# Side-chain swaps in a nanobody against an MGMT family protein

The target is an MGMT family protein from the Bacteroidota/Chlorobiota group: MENTGKQQGKSSPKFFREENFFDRVYELVGQIPFGMVSTYGSIAKALGAASSSRMVGYALTCAAGTDIPCHRVVNRFGALTGRLHFGNPNLMRQLLEAEGITFRPDGTVDMEKHLYDFLKAKKLPR

The starting binder is a nanobody: EVQLVESGGGLVQPGGSLTLSCAASGFTFSDYDMAWYRQAPGKKRELVAAITTSGMTGYMDSVKGRFTISRDNAKNSVYLQMNSLRAEDTAVYYCARPEGPDTEAISWGQGTLVTVSS

The two are predicted to dock like this:
Amino acid sequence: MENTGKQQGKSSPKFFREENFFDRVYELVGQIPFGMVSTYGSIAKALGAASSSRMVGYALTCAAGTDIPCHRVVNRFGALTGRLHFGNPNLMRQLLEAEGITFRPDGTVDMEKHLYDFLKAKKLPR
Amino acid sequence: EVQLVESGGGLVQPGGSLTLSCAASGFTFSDYDMAWYRQAPGKKRELVAAITTSGMTGYMDSVKGRFTISRDNAKNSVYLQMNSLRAEDTAVYYCARPEGPDTEAISWGQGTLVTVSS
Repeated sequence: MENTGKQQGKSSPKFFREENFFDRVYELVGQIPFGMVSTYGSIAKALGAASSSRMVGYALTCAAGTDIPCHRVVNRFGALTGRLHFGNPNLMRQLLEAEGITFRPDGTVDMEKHLYDFLKAKKLPR
Repeated sequence: EVQLVESGGGLVQPGGSLTLSCAASGFTFSDYDMAWYRQAPGKKRELVAAITTSGMTGYMDSVKGRFTISRDNAKNSVYLQMNSLRAEDTAVYYCARPEGPDTEAISWGQGTLVTVSS
């Protein structure tokens, strides 16, 4: 748990240990490199909440309109299940394609090429 | 049978407070994340707050700092403390149990109405 005056929470309030789980999700999602994706389950596992992958999805629905790269999070099959939260259902795919993400014929991300795994992440961005 | 029964809704003035409660039965409560959603007239149901099995919490931006979700596993209950209420908080509030990690199905309570009006 972080209690310093780093970028987020610069004022470091005294109740810092009650940090919003959603903020922890956002920190991890921000680490997904340009041109890569991760999954709800992988993020949940990395946060020590492996049974709570749905909470990751909930956090991302609340991050709409922010600089959090929510478009880089897909389900375990590479499906864009979060696309409806972008206001325009095509926007999620467009953002991924602009980063060079490729898709299989069924519309899912080519996960063998683009998957970033926090638990095995020795792979470099891009 | 999964049952979620909300209580504590009512009419309150802006700036006021309410505590919502949800009594759960029919499942092993401590094994599930829990959440509160709300639905204002003519709007989609939206997530308000969520709490993990380990007690970590998350909030939508518009309620962060004003609402607090908590759980008591011994009482099979989840709570929503709502402070500094505003007119835009007027909605039916639903207790929710997300189903397992590979499904989008959610078990819902019947809802409790919160009206914030001067």

The site is mostly helical, taking in target N20 to D23 and the stretch from target S52 to C62. Binder L47 lies against target F22, Y58 and C62, CDR2 covers target F21 and M55, and CDR3 meets target R54 and Y58. Numbering is sequential along each chain and follows no antibody scheme.

All structures here are predictions, and every binding verdict is computed from their interfaces rather than measured.

## Trial 1: M56L+A105N

M56L+A105N ranks better than the start and becomes the current lead. In CDR2, L56 rests on target F21 as methionine did, while CDR3 position 105 makes no lasting contact either way. Leucine may offer the same hydrophobic cover with less flexibility, but the two swaps cannot be separated.

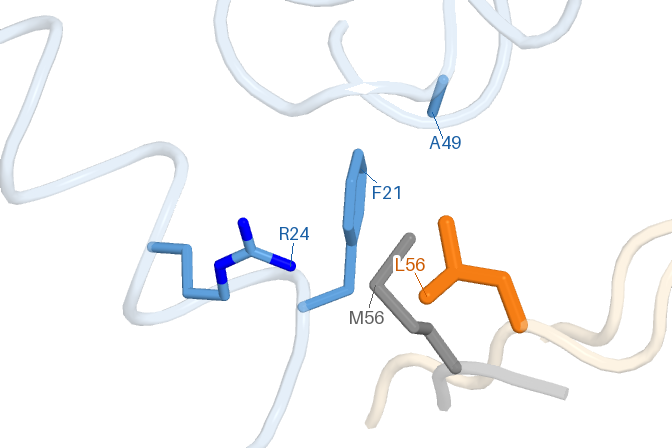
M56L near target F21, R24 and A49, with the old side chain gray, the new one orange and target residues blue. Throughout, dashed lines are the polar contacts of just the one model drawn; only those that persist from model to model count as bonds in the text.

## Trial 2: T57S+E99R

T57S+E99R leaves the ranking about level, so the lead stays. Binder position 57 bonds to target F21 backbone to backbone, which serine does too. The lead's E99 forms a salt bridge with target R54, whereas R99 makes a backbone hydrogen bond to it, suggesting that the charge pair is dispensable.

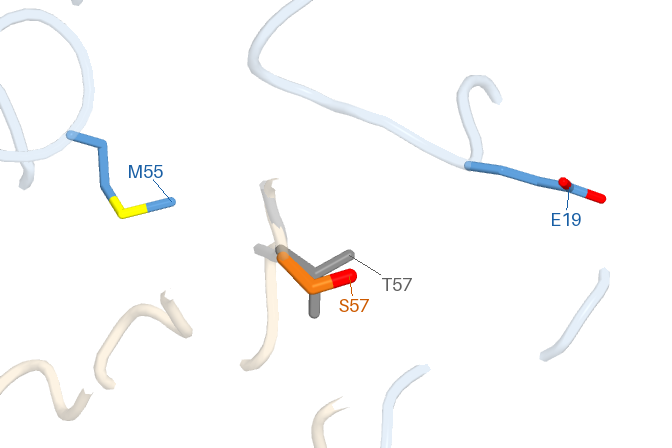
T57S near target E19 and M55, with the old binder laid onto the new pose.

## Trial 3: G58L+Y59N

G58L+Y59N is a far poorer predicted binder. In the lead's CDR2, G58 grazes target N20, F21, F22 and M55, and Y59 makes a backbone hydrogen bond to target N20. The variant has no reliable placement, perhaps because leucine needs room where glycine has only a hydrogen.

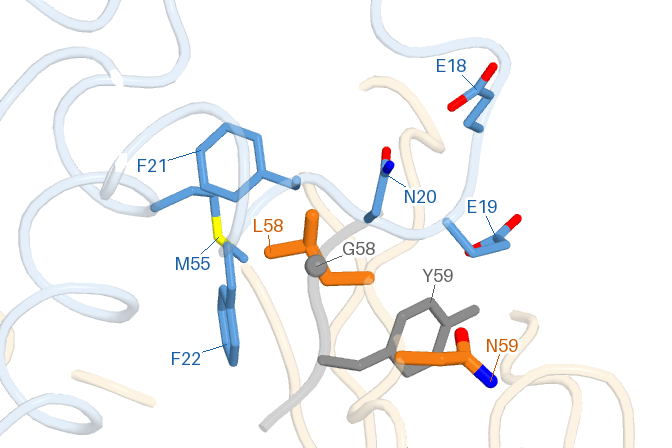
G58L+Y59N beside target N20, F21, F22 and M55.

## Trial 4: T52S+G58Y

T52S+G58Y ranks far worse, and no convincing complex emerges. Serine removes a methyl from binder T52, which leans on target M55, while tyrosine brings a whole ring to position 58. Crowding there seems the likelier cause, though either swap could contribute.

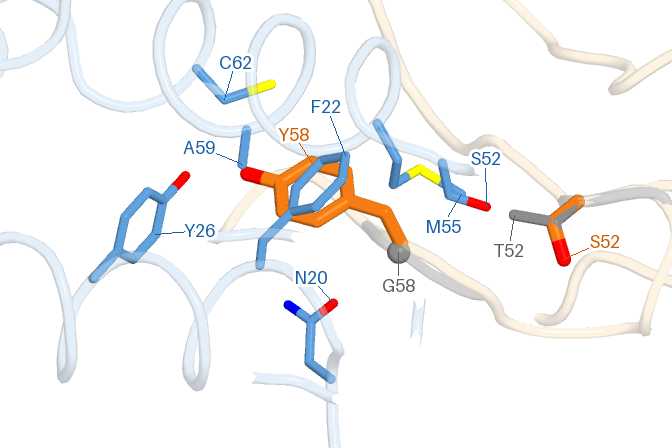
T52S+G58Y laid onto the earlier pose, near target N20, F22, S52 and M55.

## Trial 5: G58A+E99T

With G58A+E99T, the design ranks far worse and its docking becomes uncertain. Threonine cannot keep the salt bridge to target R54, but trial 2 tolerated that loss. Suspicion therefore falls on binder position 58, where even a methyl may be too much.

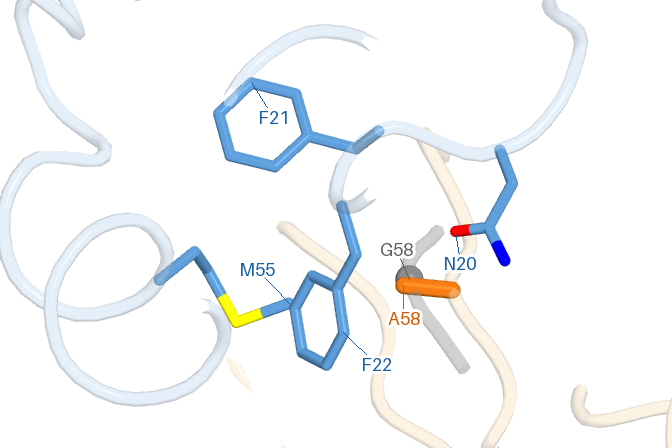
G58A among target N20, F21, F22 and M55.

## Trial 6: Y59R+E99Y

Y59R+E99Y ranks about the same as the current lead and is not kept. Binder R59 retains the backbone hydrogen bond to target N20 and adds a salt bridge with target E18. Binder Y99 gives up the bridge to target R54, only brushing that residue and target Y58. Gain and loss may cancel, or both may matter little.

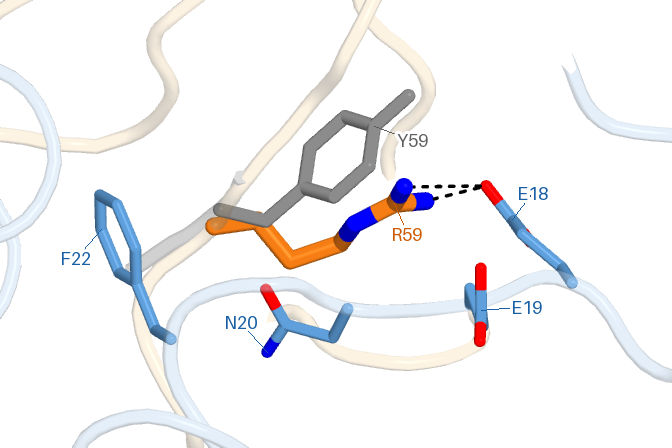
Y59R near target E18, E19, N20 and F22.

## Trial 7: T57Y+G58K

T57Y+G58K gives a much poorer predicted binder, with no dependable pose. The main-chain bond from binder T57 to target F21 need not require threonine, but these swaps put two large side chains where CDR2 runs close to the target. They plausibly prevent that approach.

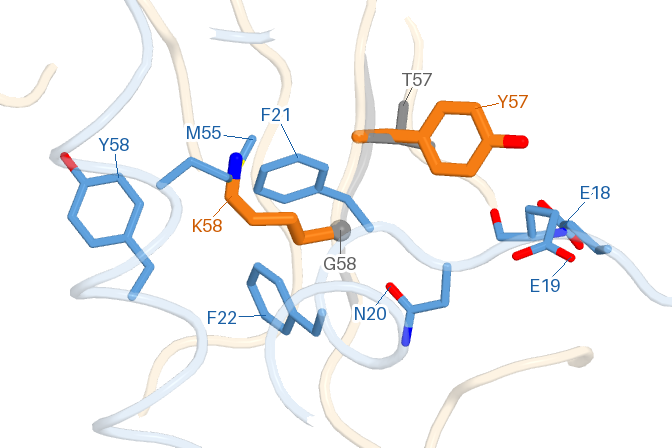
T57Y+G58K laid onto the earlier pose, beside target N20, F21, F22 and M55.

## Trial 8: L56R+I106L

L56R+I106L ranks far worse, and the binder cannot be placed with confidence. In the lead, I106 has no steady contact, while L56 covers target F21. A charged arginine may suit that hydrophobic spot poorly, although an indirect effect through CDR3 remains possible.

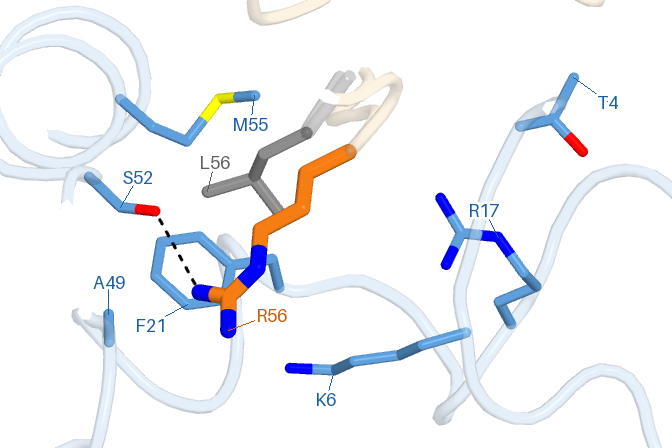
L56R near target R17, F21, S52 and M55.

## Trial 9: P98V+E99T

The CDR3 pair P98V+E99T ranks worse. V98 keeps proline's contact with target Y58 and reaches target M55, as binder D33 now does too, but T99 trades the salt bridge to target R54 for a glancing touch. The extra packing brings no net benefit, possibly because a branched valine sits awkwardly in the loop.

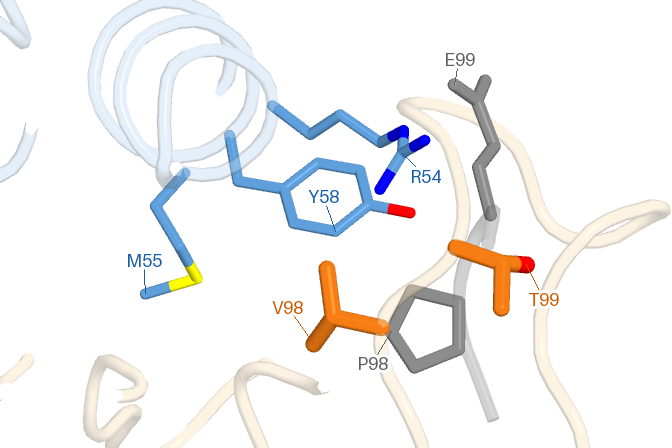
P98V+E99T facing target R54, M55 and Y58.

## Trial 10: A50F+G100D

A50F+G100D is a far poorer predicted binder and yields no trustworthy complex. Binder A50 already fits against target M55 and Y58, so a phenyl ring probably overfills the space. Binder G100 skims target R54, and although aspartate would complement that charge, it could also restrict the loop.

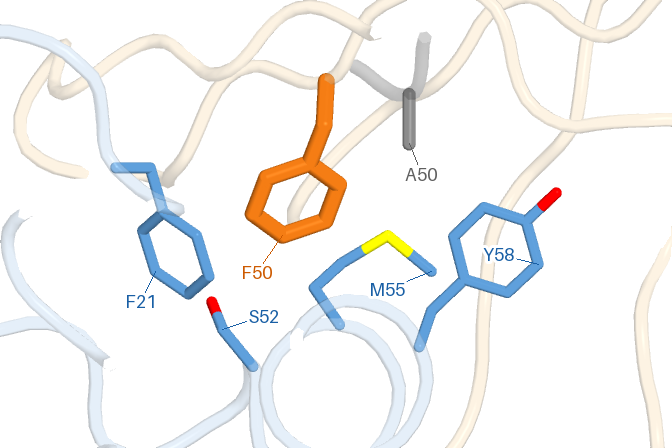
A50F near target F21, S52, M55 and Y58.

## Trial 11: G58P+G100A

Replacing two glycines in G58P+G100A makes the design rank far worse. Both touch the target only lightly in the lead, and the variant's pose is unresolved. Proline restricts the backbone and removes its amide hydrogen, so distorted geometry is as plausible as crowding.

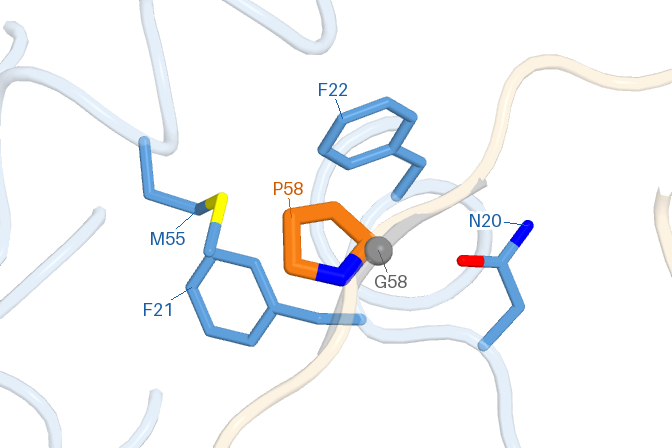
G58P laid onto the earlier pose, beside target N20, F21, F22 and M55.

## Trial 12: T52I+T103D

T52I+T103D ranks far better and takes over as the current lead. Where binder T52 packed only against target M55, I52 spans target S52, M55 and Y58. Isoleucine keeps threonine's branching but replaces its hydroxyl with an ethyl group, which should suit a methionine and an aromatic ring.

Elsewhere, binder D33 gains packing and a hydrogen bond with target Y58, binder K64 reaches target N20, and binder T57 loses its backbone bond to target F21. CDR3 position 103 has no steady contact before or after, so I52 is the more obvious explanation, though it is never tested alone.

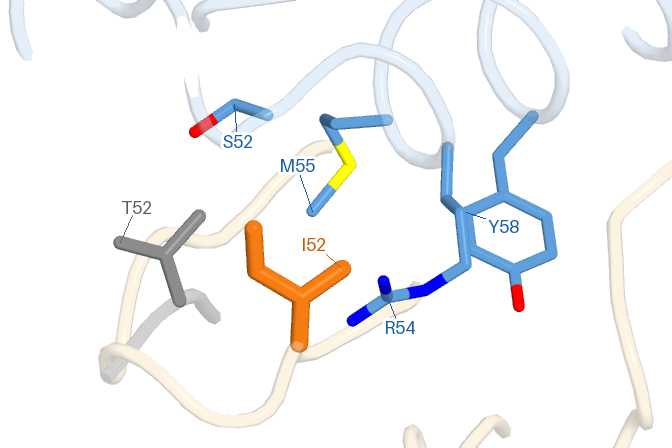
T52I beside target S52, R54, M55 and Y58.

## Trial 13: D31S+P98A

D31S+P98A is a better predicted binder, and both swaps are carried forward. CDR1 position 31 makes no lasting contact in either form, and A98 merely grazes target Y58, which proline packed against. The contacts do not explain the gain; alanine might let CDR3 settle more comfortably.

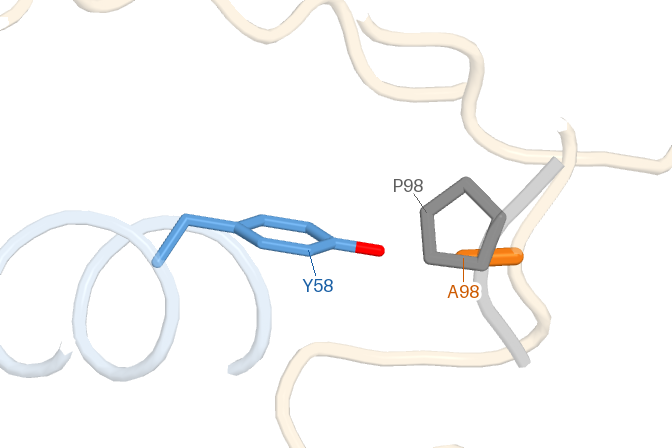
P98A next to target Y58.

## Trial 14: P101W+I106V

P101W+I106V ranks far worse. Binder P101 nestles against target R54, G57 and Y58. Tryptophan keeps the backbone hydrogen bond to target H85 but lies across target Y40, G57, T61, G82 and H85. Binder D102 loses its hydrogen bonds to target T81 and H85, and binder D33 stops packing against target R54. With binder position 106 still making no steady contact, the large ring probably disrupts its neighbours.

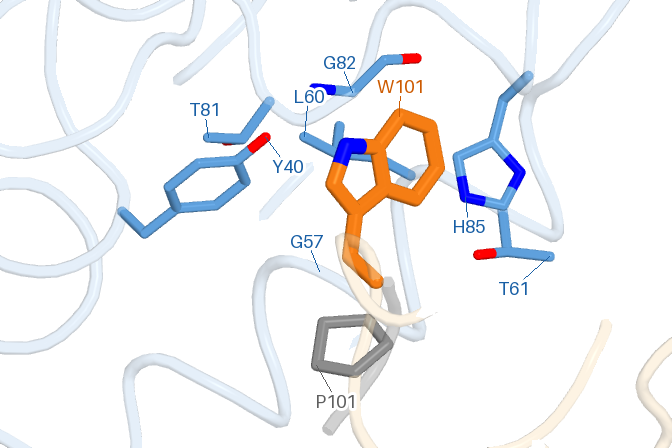
P101W among target Y40, G57, T61, T81 and H85.

## Trial 15: G58L+A98L

G58L+A98L produces a much poorer predicted binder, without a credible pose. Leucines replace two small residues that just reach the target, G58 near target N20, F22 and M55, and A98 near target Y58. The result fits a shortage of space at either position.

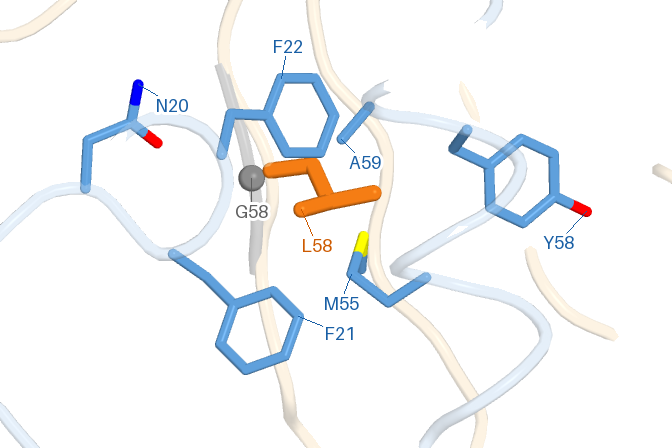
G58L laid onto the earlier pose, near target N20, F22, M55 and Y58.

## Trial 16: L56S+A98F

L56S+A98F ranks worse, and the pose shifts. S56 gives up leucine's packing against target F21 and M55, while F98 presses on target R54, M55 and Y58. Binder I52 and T57 pick up contacts with target F21, but binder D33 exchanges its salt bridge to target R54 and hydrogen bond to target Y58 for a bond to target S52. The ring may displace D33, and the lost leucine may add to the cost.

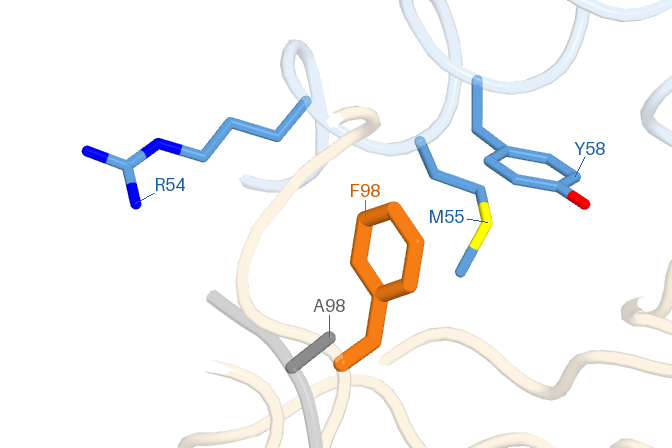
A98F near target R54, M55 and Y58, with the old binder laid onto the new pose.

## The final design: D31S+T52I+M56L+P98A+T103D+A105N

The best design, from trial 13, ranks far better than the start and has a confidently predicted interface: EVQLVESGGGLVQPGGSLTLSCAASGFTFSSYDMAWYRQAPGKKRELVAAIITSGLTGYMDSVKGRFTISRDNAKNSVYLQMNSLRAEDTAVYYCARAEGPDDENISWGQGTLVTVSS

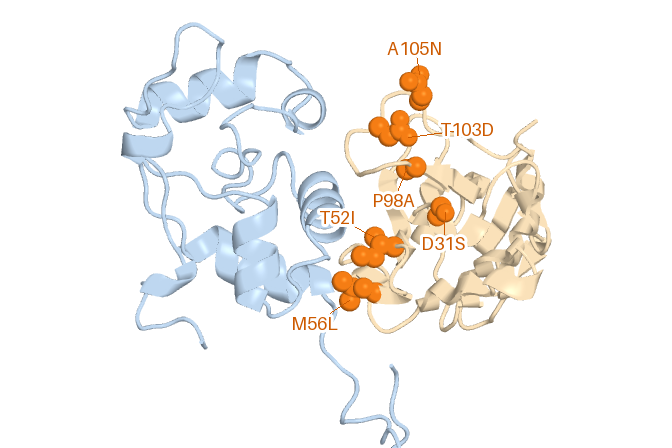
The final complex, with the target pale blue, the binder pale orange and side chains that differ from the start as orange spheres.

## What this target wants from a binder

The predictions favor aliphatic side chains over target F21, F22, M55 and Y58, supplied by binder L47, A50, I52 and L56. Around them, binder D33 pairs with target R54 and hydrogen-bonds to target Y58, binder T53 also bonds to target R54, and binder K64 pairs with target D23. In CDR3, compact P101 sits on target G57 and Y58, while D102 bonds to target T81 and H85.

Because every swap came paired, preferences at single positions are inferences. The clearest is glycine at binder position 58, since every variant replacing it ranks far worse. Alanine appears to suit position 98, while positions 57, 59 and 99 tolerate some change. The predictions argue against large rings at binder positions 50, 98 and 101, and against charged or small polar residues at 56. They favor extra packing that leaves the polar contacts of binder D33 and D102 intact.